Notes on a minibinder against IS911 ORF2

The starting design is a helical minibinder of 73 residues, set against IS911 ORF2 from Enterobacterales. All structures and binding outcomes here are computed, and none has been measured.

Starting design: SEDEYERRREIRRRKRELKRAVKEAKKLVKKNKAGMGVRNLVDAFEKQLGSDNLERLTYVTDDAELLIKRLKQ

Target: MTEPNQVWCGDVTYIWTGKRWAYLAVVLDLFARKPVGWAMSFSPDSRLTMKALEMAWETRGKSGGVMFHSDQGSHYTSRQFRQLLWRYQIRQSMSRRGNCWDNSPMERFFRSLKNEWMPVVGYVSFSEAAHAITDYIVGYYSALRPHEYNGGLPPNESENRYWKNSNSVASFC

The two are predicted to dock like this:
């Protein structure tokens, strides 16, 4: 990846919330491995993944031309989800069976979240889980967590350096 | 130590910057009728004011400023 908002990837995992499993959908920007949209629900359907995508769209300035990559799960192939991608002018790419490295950054993110921030017995409520996950992403993962992919920089600093360099170069278009 | 004094002064400065950014982001979230995910994000930025970690305050503030730019588009 050479710039932010070039390729986003999406995936879903499940989170214990005390009485039942909840599902967490995340959209990850692959430039710096930054989570840019996420949502939780008890229903692992396309409404969940659409909310995560809507958040990413809003937080990244409604940029067209992004490629969205996912597995072939029904919540990424549904008519409602594809219509949302169309509306946002986002191109879709899906991994084939056996090509697991395409989702490796997301798998690492979910593993890090579950190993570093999830209590051994899970969360005690949906609200606690939602707040804890947001706090992890904002206050630790994006701000502080170093990444070998970023040359040891956390996601926010990696993107800050990109934006600073872009702003210091006169526009040629 | 002198380094600790300077670090604490810088922490206070970064908290003022983050507080200002959060206030502006909240205003834009209401104006734009932003989705619940974006509203929760701004609330999470605000929670970071309770931290004395200088790097966290700096990078969360940068993230909040980027969001402000994007919400104005």
């Amino acid at each position: 990846m050479t710039e932010p908002n070039q390729v986003w990837c999406g995936d879903v995992t499940y989170i214990w919330t005390g009485k039942r499993w909840a599902y967490l959908a995340v959209v990850l920007d692959l430039f710096a491995r930054k989570p840019v949209g996420w949502a939780m629900s008890f229903s692992p359907d396309s409404r969940l993944t659409m909310k995560a995508l809507e958040m990413a769209w809003e937080t990244r300035g409604k940029s067209g031309g992004v490629m969205f990559h996912s597995d072939q799960g029904s919540h990424y192939t549904s008519r409602q989800f594809r219509q949302l991608l169309w509306r946002y002018q986002i191109r879709q790419s899906m991994s084939r069976r056996g090509n697991c490295w395409d989702n490796s950054p997301m798998e690492r993110f979910f593993r890090s979240l579950k190993n570093e921030w999830m209590p051994v017995v899970g969360y005690v409520s949906f609200s606690e889980a939602a707040h804890a996950i947001t706090d992890y992403i904002v206050g630790y993962y994006s701000a502080l967590r170093p990444h070998e992919y970023n040359g040891g920089l956390p996601p926010n600093e990696s993107e800050n350096r990109y934006w600073k360099n872009s702003n210091s170069v006169a526009s040629f278009c | 130590s002198e380094d600790e004094y300077e670090r604490r002064r810088e922490i206070r400065r970064r908290k003022r910057e983050l507080k200002r950014a959060v206030k502006e982001a909240k205003k834009l979230v209401k104006k734009n009728k932003a989705g619940m995910g974006v509203r929760n994000l701004v609330d999470a930025f605000e929670k970071q004011l309770g931290s004395d970690n200088l790097e966290r305050l700096t990078y969360v503030t940068d993230d909040a400023e980027l969001l402000i730019k994007r919400l104005k588009q």

The binder rests on the target through its second and third helices. In helix 2, V38 lies against target E58, L41 against W38 and M55, and A44 and F45 against V138, while K47 forms a salt bridge with D135. The backbone of binder G35, in the preceding loop, hydrogen-bonds to target E58. Helix 3 adds a more polar face through R56, Y59, D62, D63, L67 and R70. Each round is compared with the reference, the best design so far, and every swap is in the binder.

Round 1 combines N40P and R70E. N40 grazes target T134, and R70 lies along target T59, R60 and G61. The pair ranks far worse, with no reliable placement on the target. Proline may disrupt helix 2, or glutamate may be a poor substitute for the long arginine, but the effects cannot be separated.

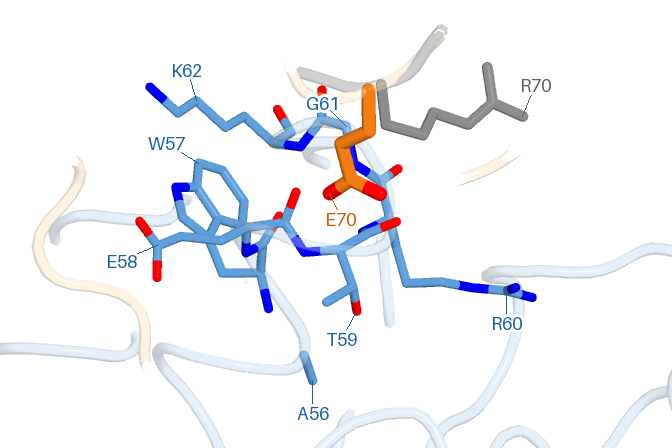
R70E overlaid on the reference pose near target T59, R60 and G61, with the old side chain gray, the new one orange and target residues blue. In every panel, a dashed line is a polar contact in that particular model; the text goes by what most predictions agree on, which may be fewer bonds.

Round 2 tries G37Y, at a helix 2 glycine that just reaches target M55. The swap is predicted to impair binding severely, and the binder's position becomes uncertain. There may be too little room here for a ring.

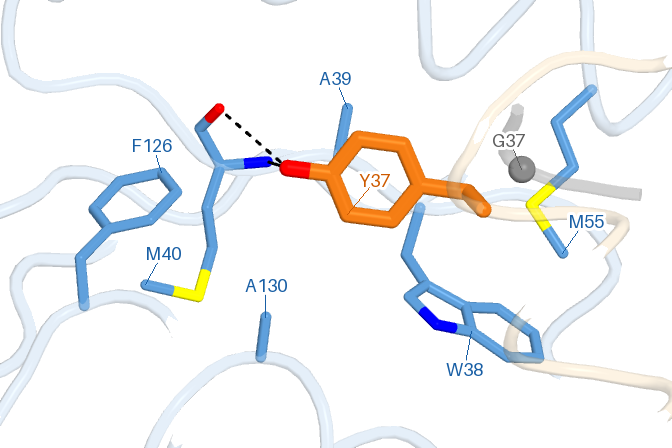
G37Y beside target W38, M40 and M55.

Round 3 makes Q48E and Y59R. Q48 brushes target V138 and G139. Y59 rests on target A143, P154 and E157, and its backbone hydrogen-bonds to N156. Together the swaps are expected to hurt badly, and no dependable complex emerges. Either new charge could be poorly accommodated.

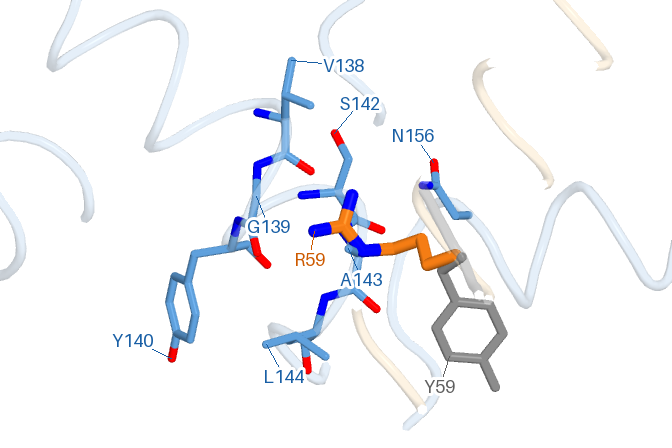
Y59R overlaid on the reference pose, near target A143, L144 and N156.

In round 4, G37F replaces the glycine beside target M55, and D62H replaces an aspartate hydrogen-bonded to target N160. The variant ranks far worse and has no clear binding position. Crowding at 37 would agree with round 2, though losing the aspartate may also matter.

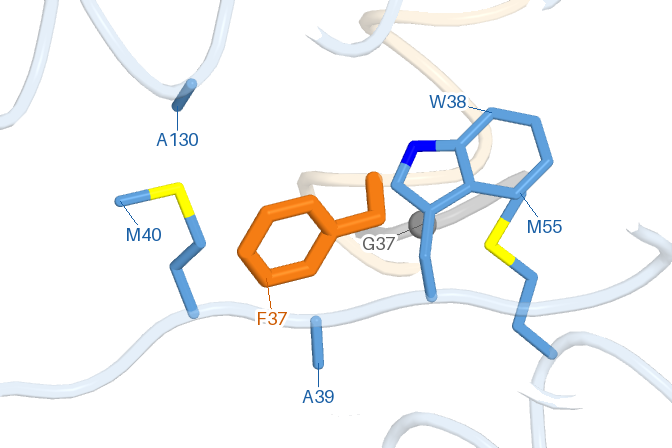
G37F next to target W38, M40 and M55.

Round 5 is L41I, at the leucine lying against target W38 and M55. This is expected to hurt. Isoleucine keeps both partners, so the contacts alone do not explain the result. Its branch near the backbone may suit the helix or the hydrophobic patch less well.

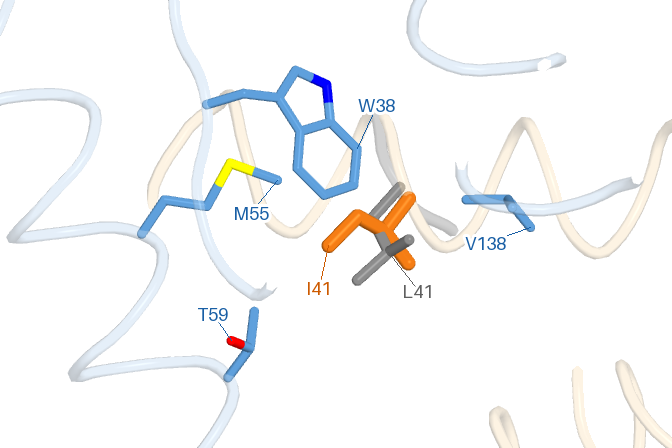
L41I with target W38, M55, T59 and V138.

Round 6 makes A44I where helix 2 meets target V138. A large impairment of binding is predicted, and the new contacts cannot be trusted. Alanine probably allows a close approach that the bulkier isoleucine obstructs.

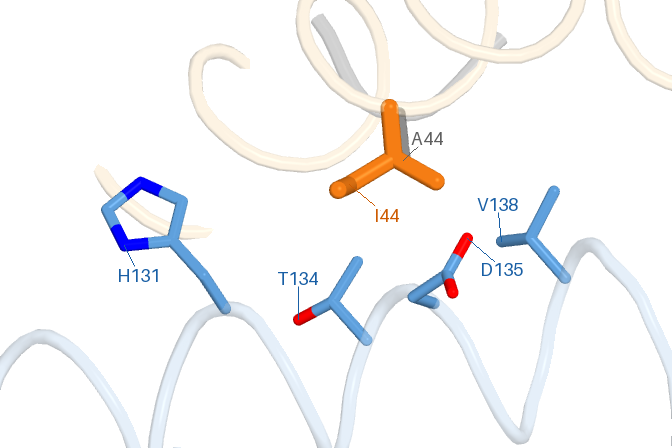
A44I among target H131, T134, D135 and V138.

Round 7 changes two loop residues, with N53Y and Q73E. The originals lightly touch target L144 and G61, respectively. The design ranks far worse and finds no convincing pose. Such faint contacts do not account for the drop, and neither swap can be singled out.

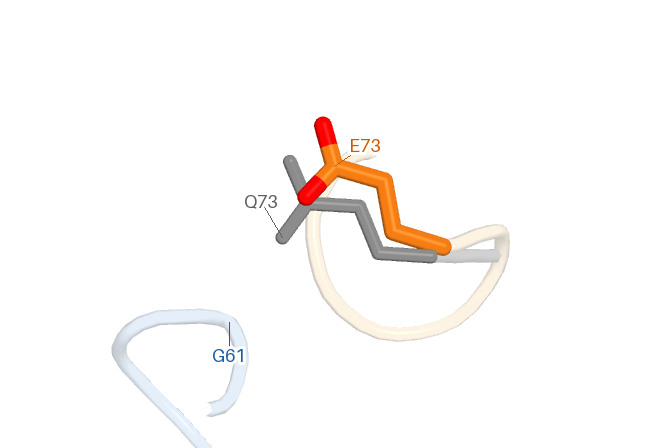
Q73E beside target G61, overlaid on the reference pose.

Round 8 pairs Y59K with Q73R, replacing the tyrosine on target A143, P154 and E157 and the glutamine near G61. The combination ranks worse. K59 keeps A143 and forms a salt bridge with E157, while R73 hydrogen-bonds to the G61 backbone. Binder E55 also gains contact with target L144, and binder D63 a hydrogen bond to target N156. These additions may not repay the loss of position 59's contacts with P154 and N156, though the two swaps' shares are unknown.

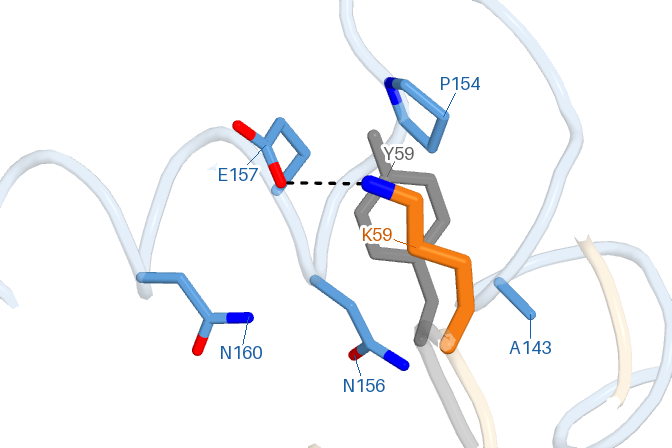
Y59K with target A143, P154, N156 and E157.

Round 9 tests R56Y. The arginine lies across target G139 and L144 and hydrogen-bonds to the G139 backbone. The swap is expected to hurt greatly, leaving the complex poorly defined. A rigid ring probably cannot reproduce arginine's flexible reach to that backbone.

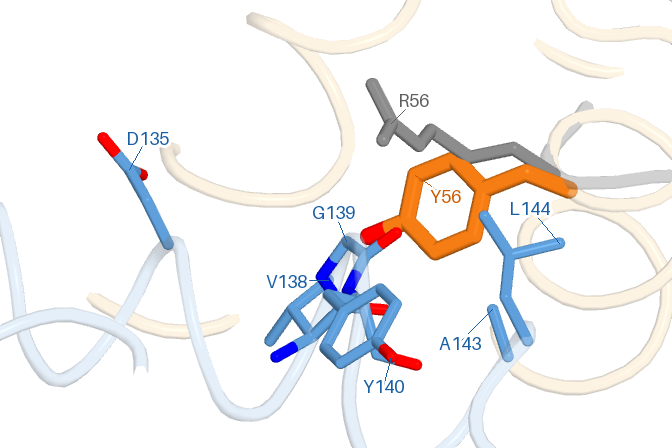
R56Y overlaid on the reference pose, by target G139 and L144.

Round 10 makes Y59D alone, at the tyrosine covering target A143, P154 and E157. It ranks far worse, with no trustworthy pose. Repulsion between the new carboxylate and target E157 is a plausible cause.

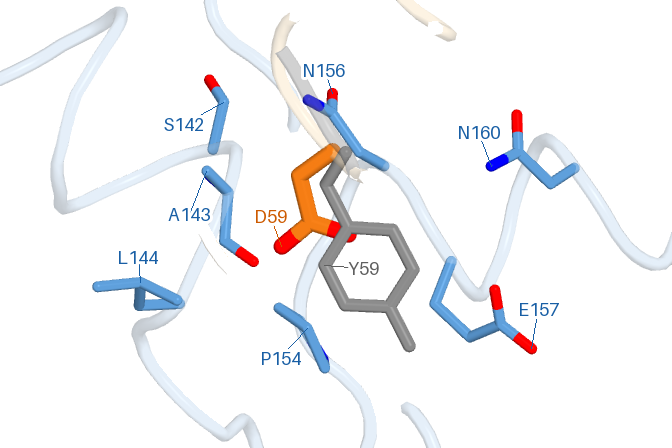
Y59D near target A143, N156 and E157, overlaid on the reference pose.

Round 11 brings D63K to an aspartate that forms a salt bridge with target K34 and leans on N156. This is predicted to impair binding sharply, and the binder has no settled position. The charge reversal likely turns attraction to K34 into repulsion.

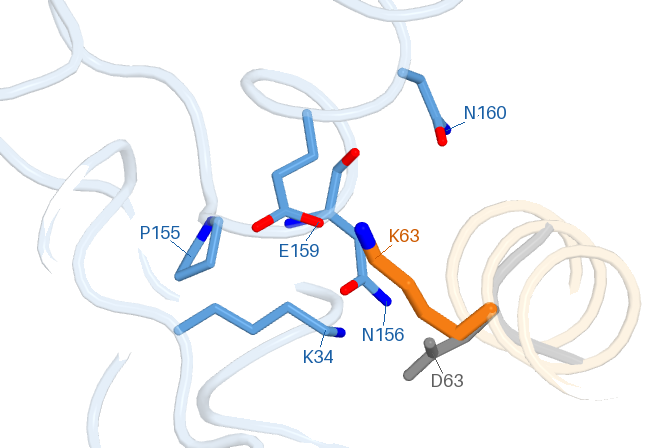
D63K overlaid on the reference pose, with target K34 and N156.

Round 12 combines R56L and L66M. R56 bonds to the backbone of target G139, while L66 skims target R60, E159 and W163. The result ranks far worse and cannot be placed reliably. Leucine's side chain cannot donate a hydrogen bond, which may explain the loss, although L66M could contribute.

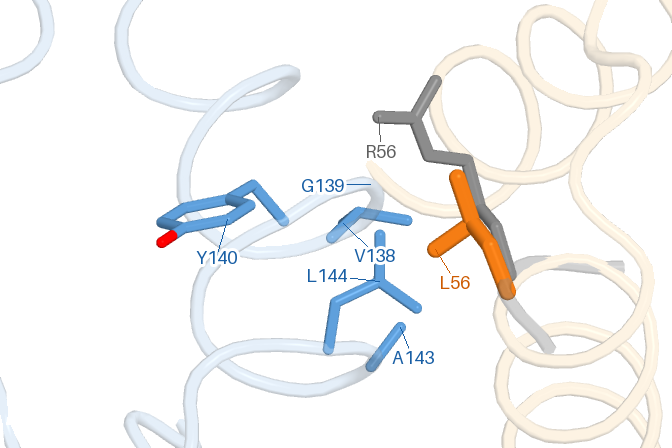
R56L by target G139 and L144, overlaid on the reference pose.

Round 13 tries G37P at the glycine next to target M55. It is expected to hurt severely, and no clear pose results. Proline adds bulk and constrains the backbone. Taken with the aromatic swaps, this suggests a need for glycine's small size or flexibility.

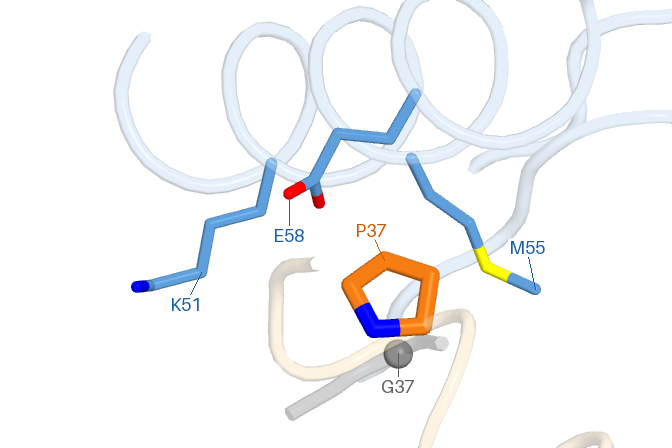
G37P overlaid on the reference pose, near target K51, M55 and E58.

Round 14 is V38D, at the valine resting on target E58. The variant ranks far worse, with its interface unresolved. Placing one acidic side chain against another probably replaces useful packing with repulsion.

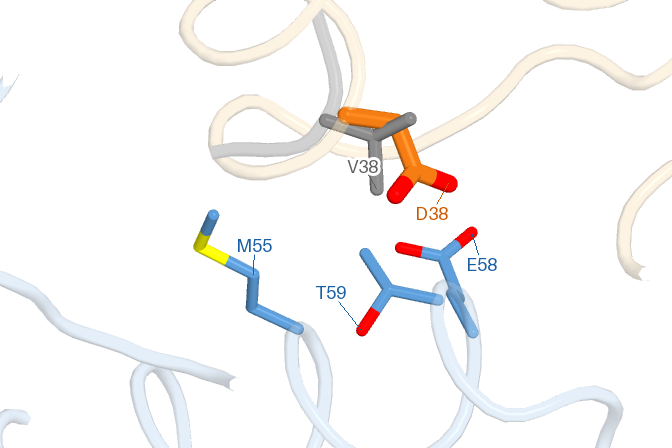
V38D with target M55, E58 and T59, overlaid on the reference pose.

Round 15 makes L66Q and K69S in helix 3. L66 has only glancing contact with target R60, E159 and W163, and K69 has no consistent partner. The pair is predicted to improve binding, and both swaps enter the reference. Q66 just brushes W163, while S69 makes no lasting contact. A polar residue may suit the interface rim, or less positive charge may help, but the contacts reveal no clear cause and neither swap is tested alone.

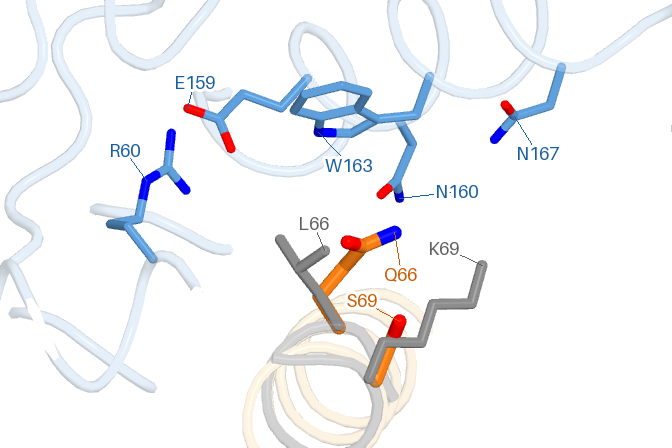
L66Q and K69S with target R60, E159 and W163.

Round 16 adds Q48W and V60F to this new reference. Q48 grazes target D135, V138 and G139, and V60 sits against V138. The design ranks far worse and lacks a credible pose. Either ring, or both, may overfill the space around V138.

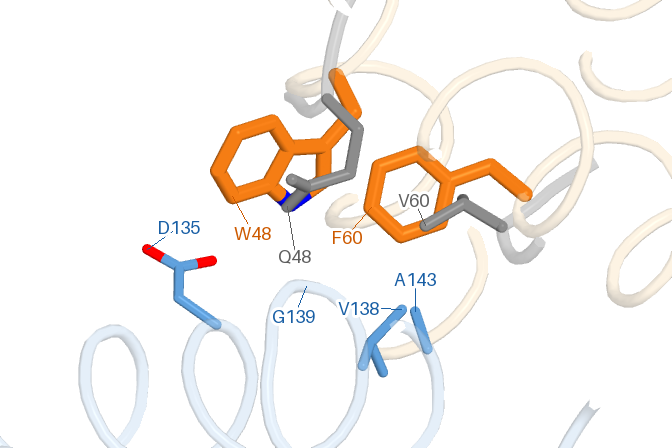
Q48W and V60F around target D135, V138 and G139.

Round 17 tries Y59S. In the reference, the tyrosine lies on target A143 and E157, with a hydrogen bond from its backbone to N156. The swap ranks far better and is carried forward. S59 retains A143 and hydrogen-bonds to N156, and binder E55 now rests on target L144. A small, neutral side chain may let helix 3 seat more closely. That would fit the poorer results with charged aspartate and with the variants carrying long lysine or arginine. The E55 contact alone is unlikely to explain the gain, since it also appears in round 8.

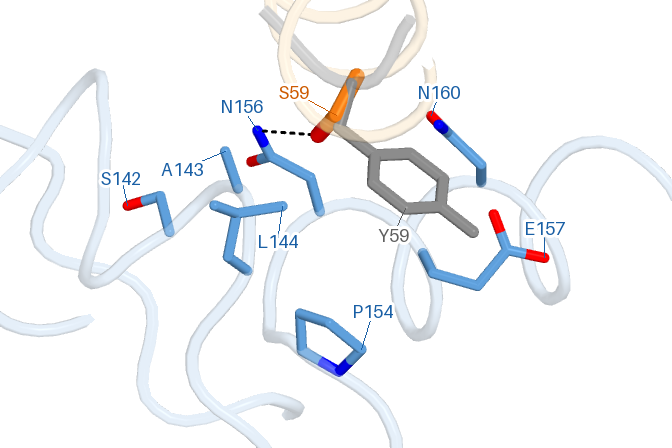
Y59S among target A143, L144, N156 and E157.

Round 18 makes R56S, at the arginine that still spans target G139 and L144 and bonds to the G139 backbone. It is expected to hurt greatly, and the pose becomes unreliable. Serine is probably too short to reach these partners, and the reference keeps R56.

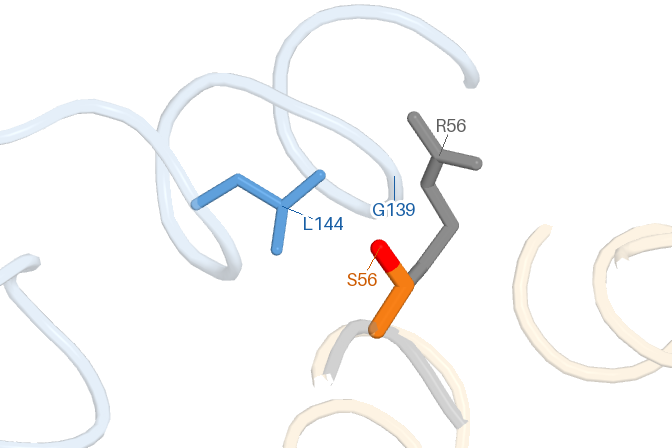
R56S overlaid on the reference pose, beside target G139 and L144.

The best design is the one from round 17, carrying Y59S, L66Q and K69S. It ranks far better than the start, and its interface is predicted with confidence.

Final design: SEDEYERRREIRRRKRELKRAVKEAKKLVKKNKAGMGVRNLVDAFEKQLGSDNLERLTSVTDDAEQLISRLKQ

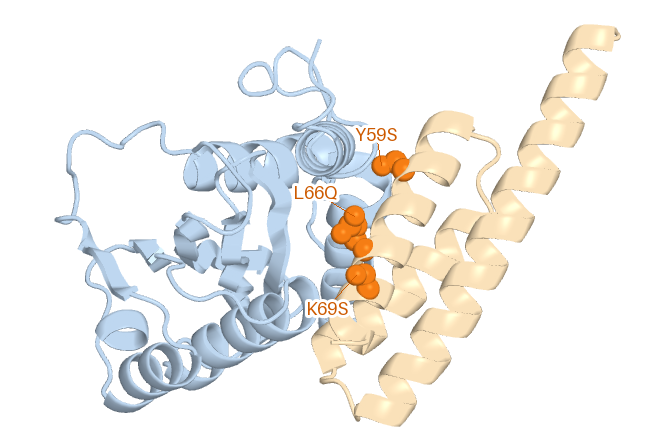
The whole final complex, with the target pale blue, the binder pale orange and the side chains from Y59S, L66Q and K69S as orange spheres.

Against this target, the predictions favor a compact, largely nonpolar face on binder helix 2: glycine at 37 beside target M55, valine at 38 on E58, leucine at 41 on W38 and M55, and alanine at 44 on V138. Binder G35, F45, K47 and L67 also carry the modelled interface, but no swap tests them.

On helix 3, they favor well-matched polar groups: a long arginine at 56 for the backbone of target G139, a small neutral serine at 59 by A143 and N156, and an aspartate at 63 for K34 and N156. Keeping binder D62 for target N160 and binder R70 for target T59 to G61 is supported only by paired swaps, as is the choice of Q66 and S69. The predictions argue against added bulk near target M55 or V138, proline in helix 2, acidic residues facing target E58 or E157, and a positive charge facing target K34.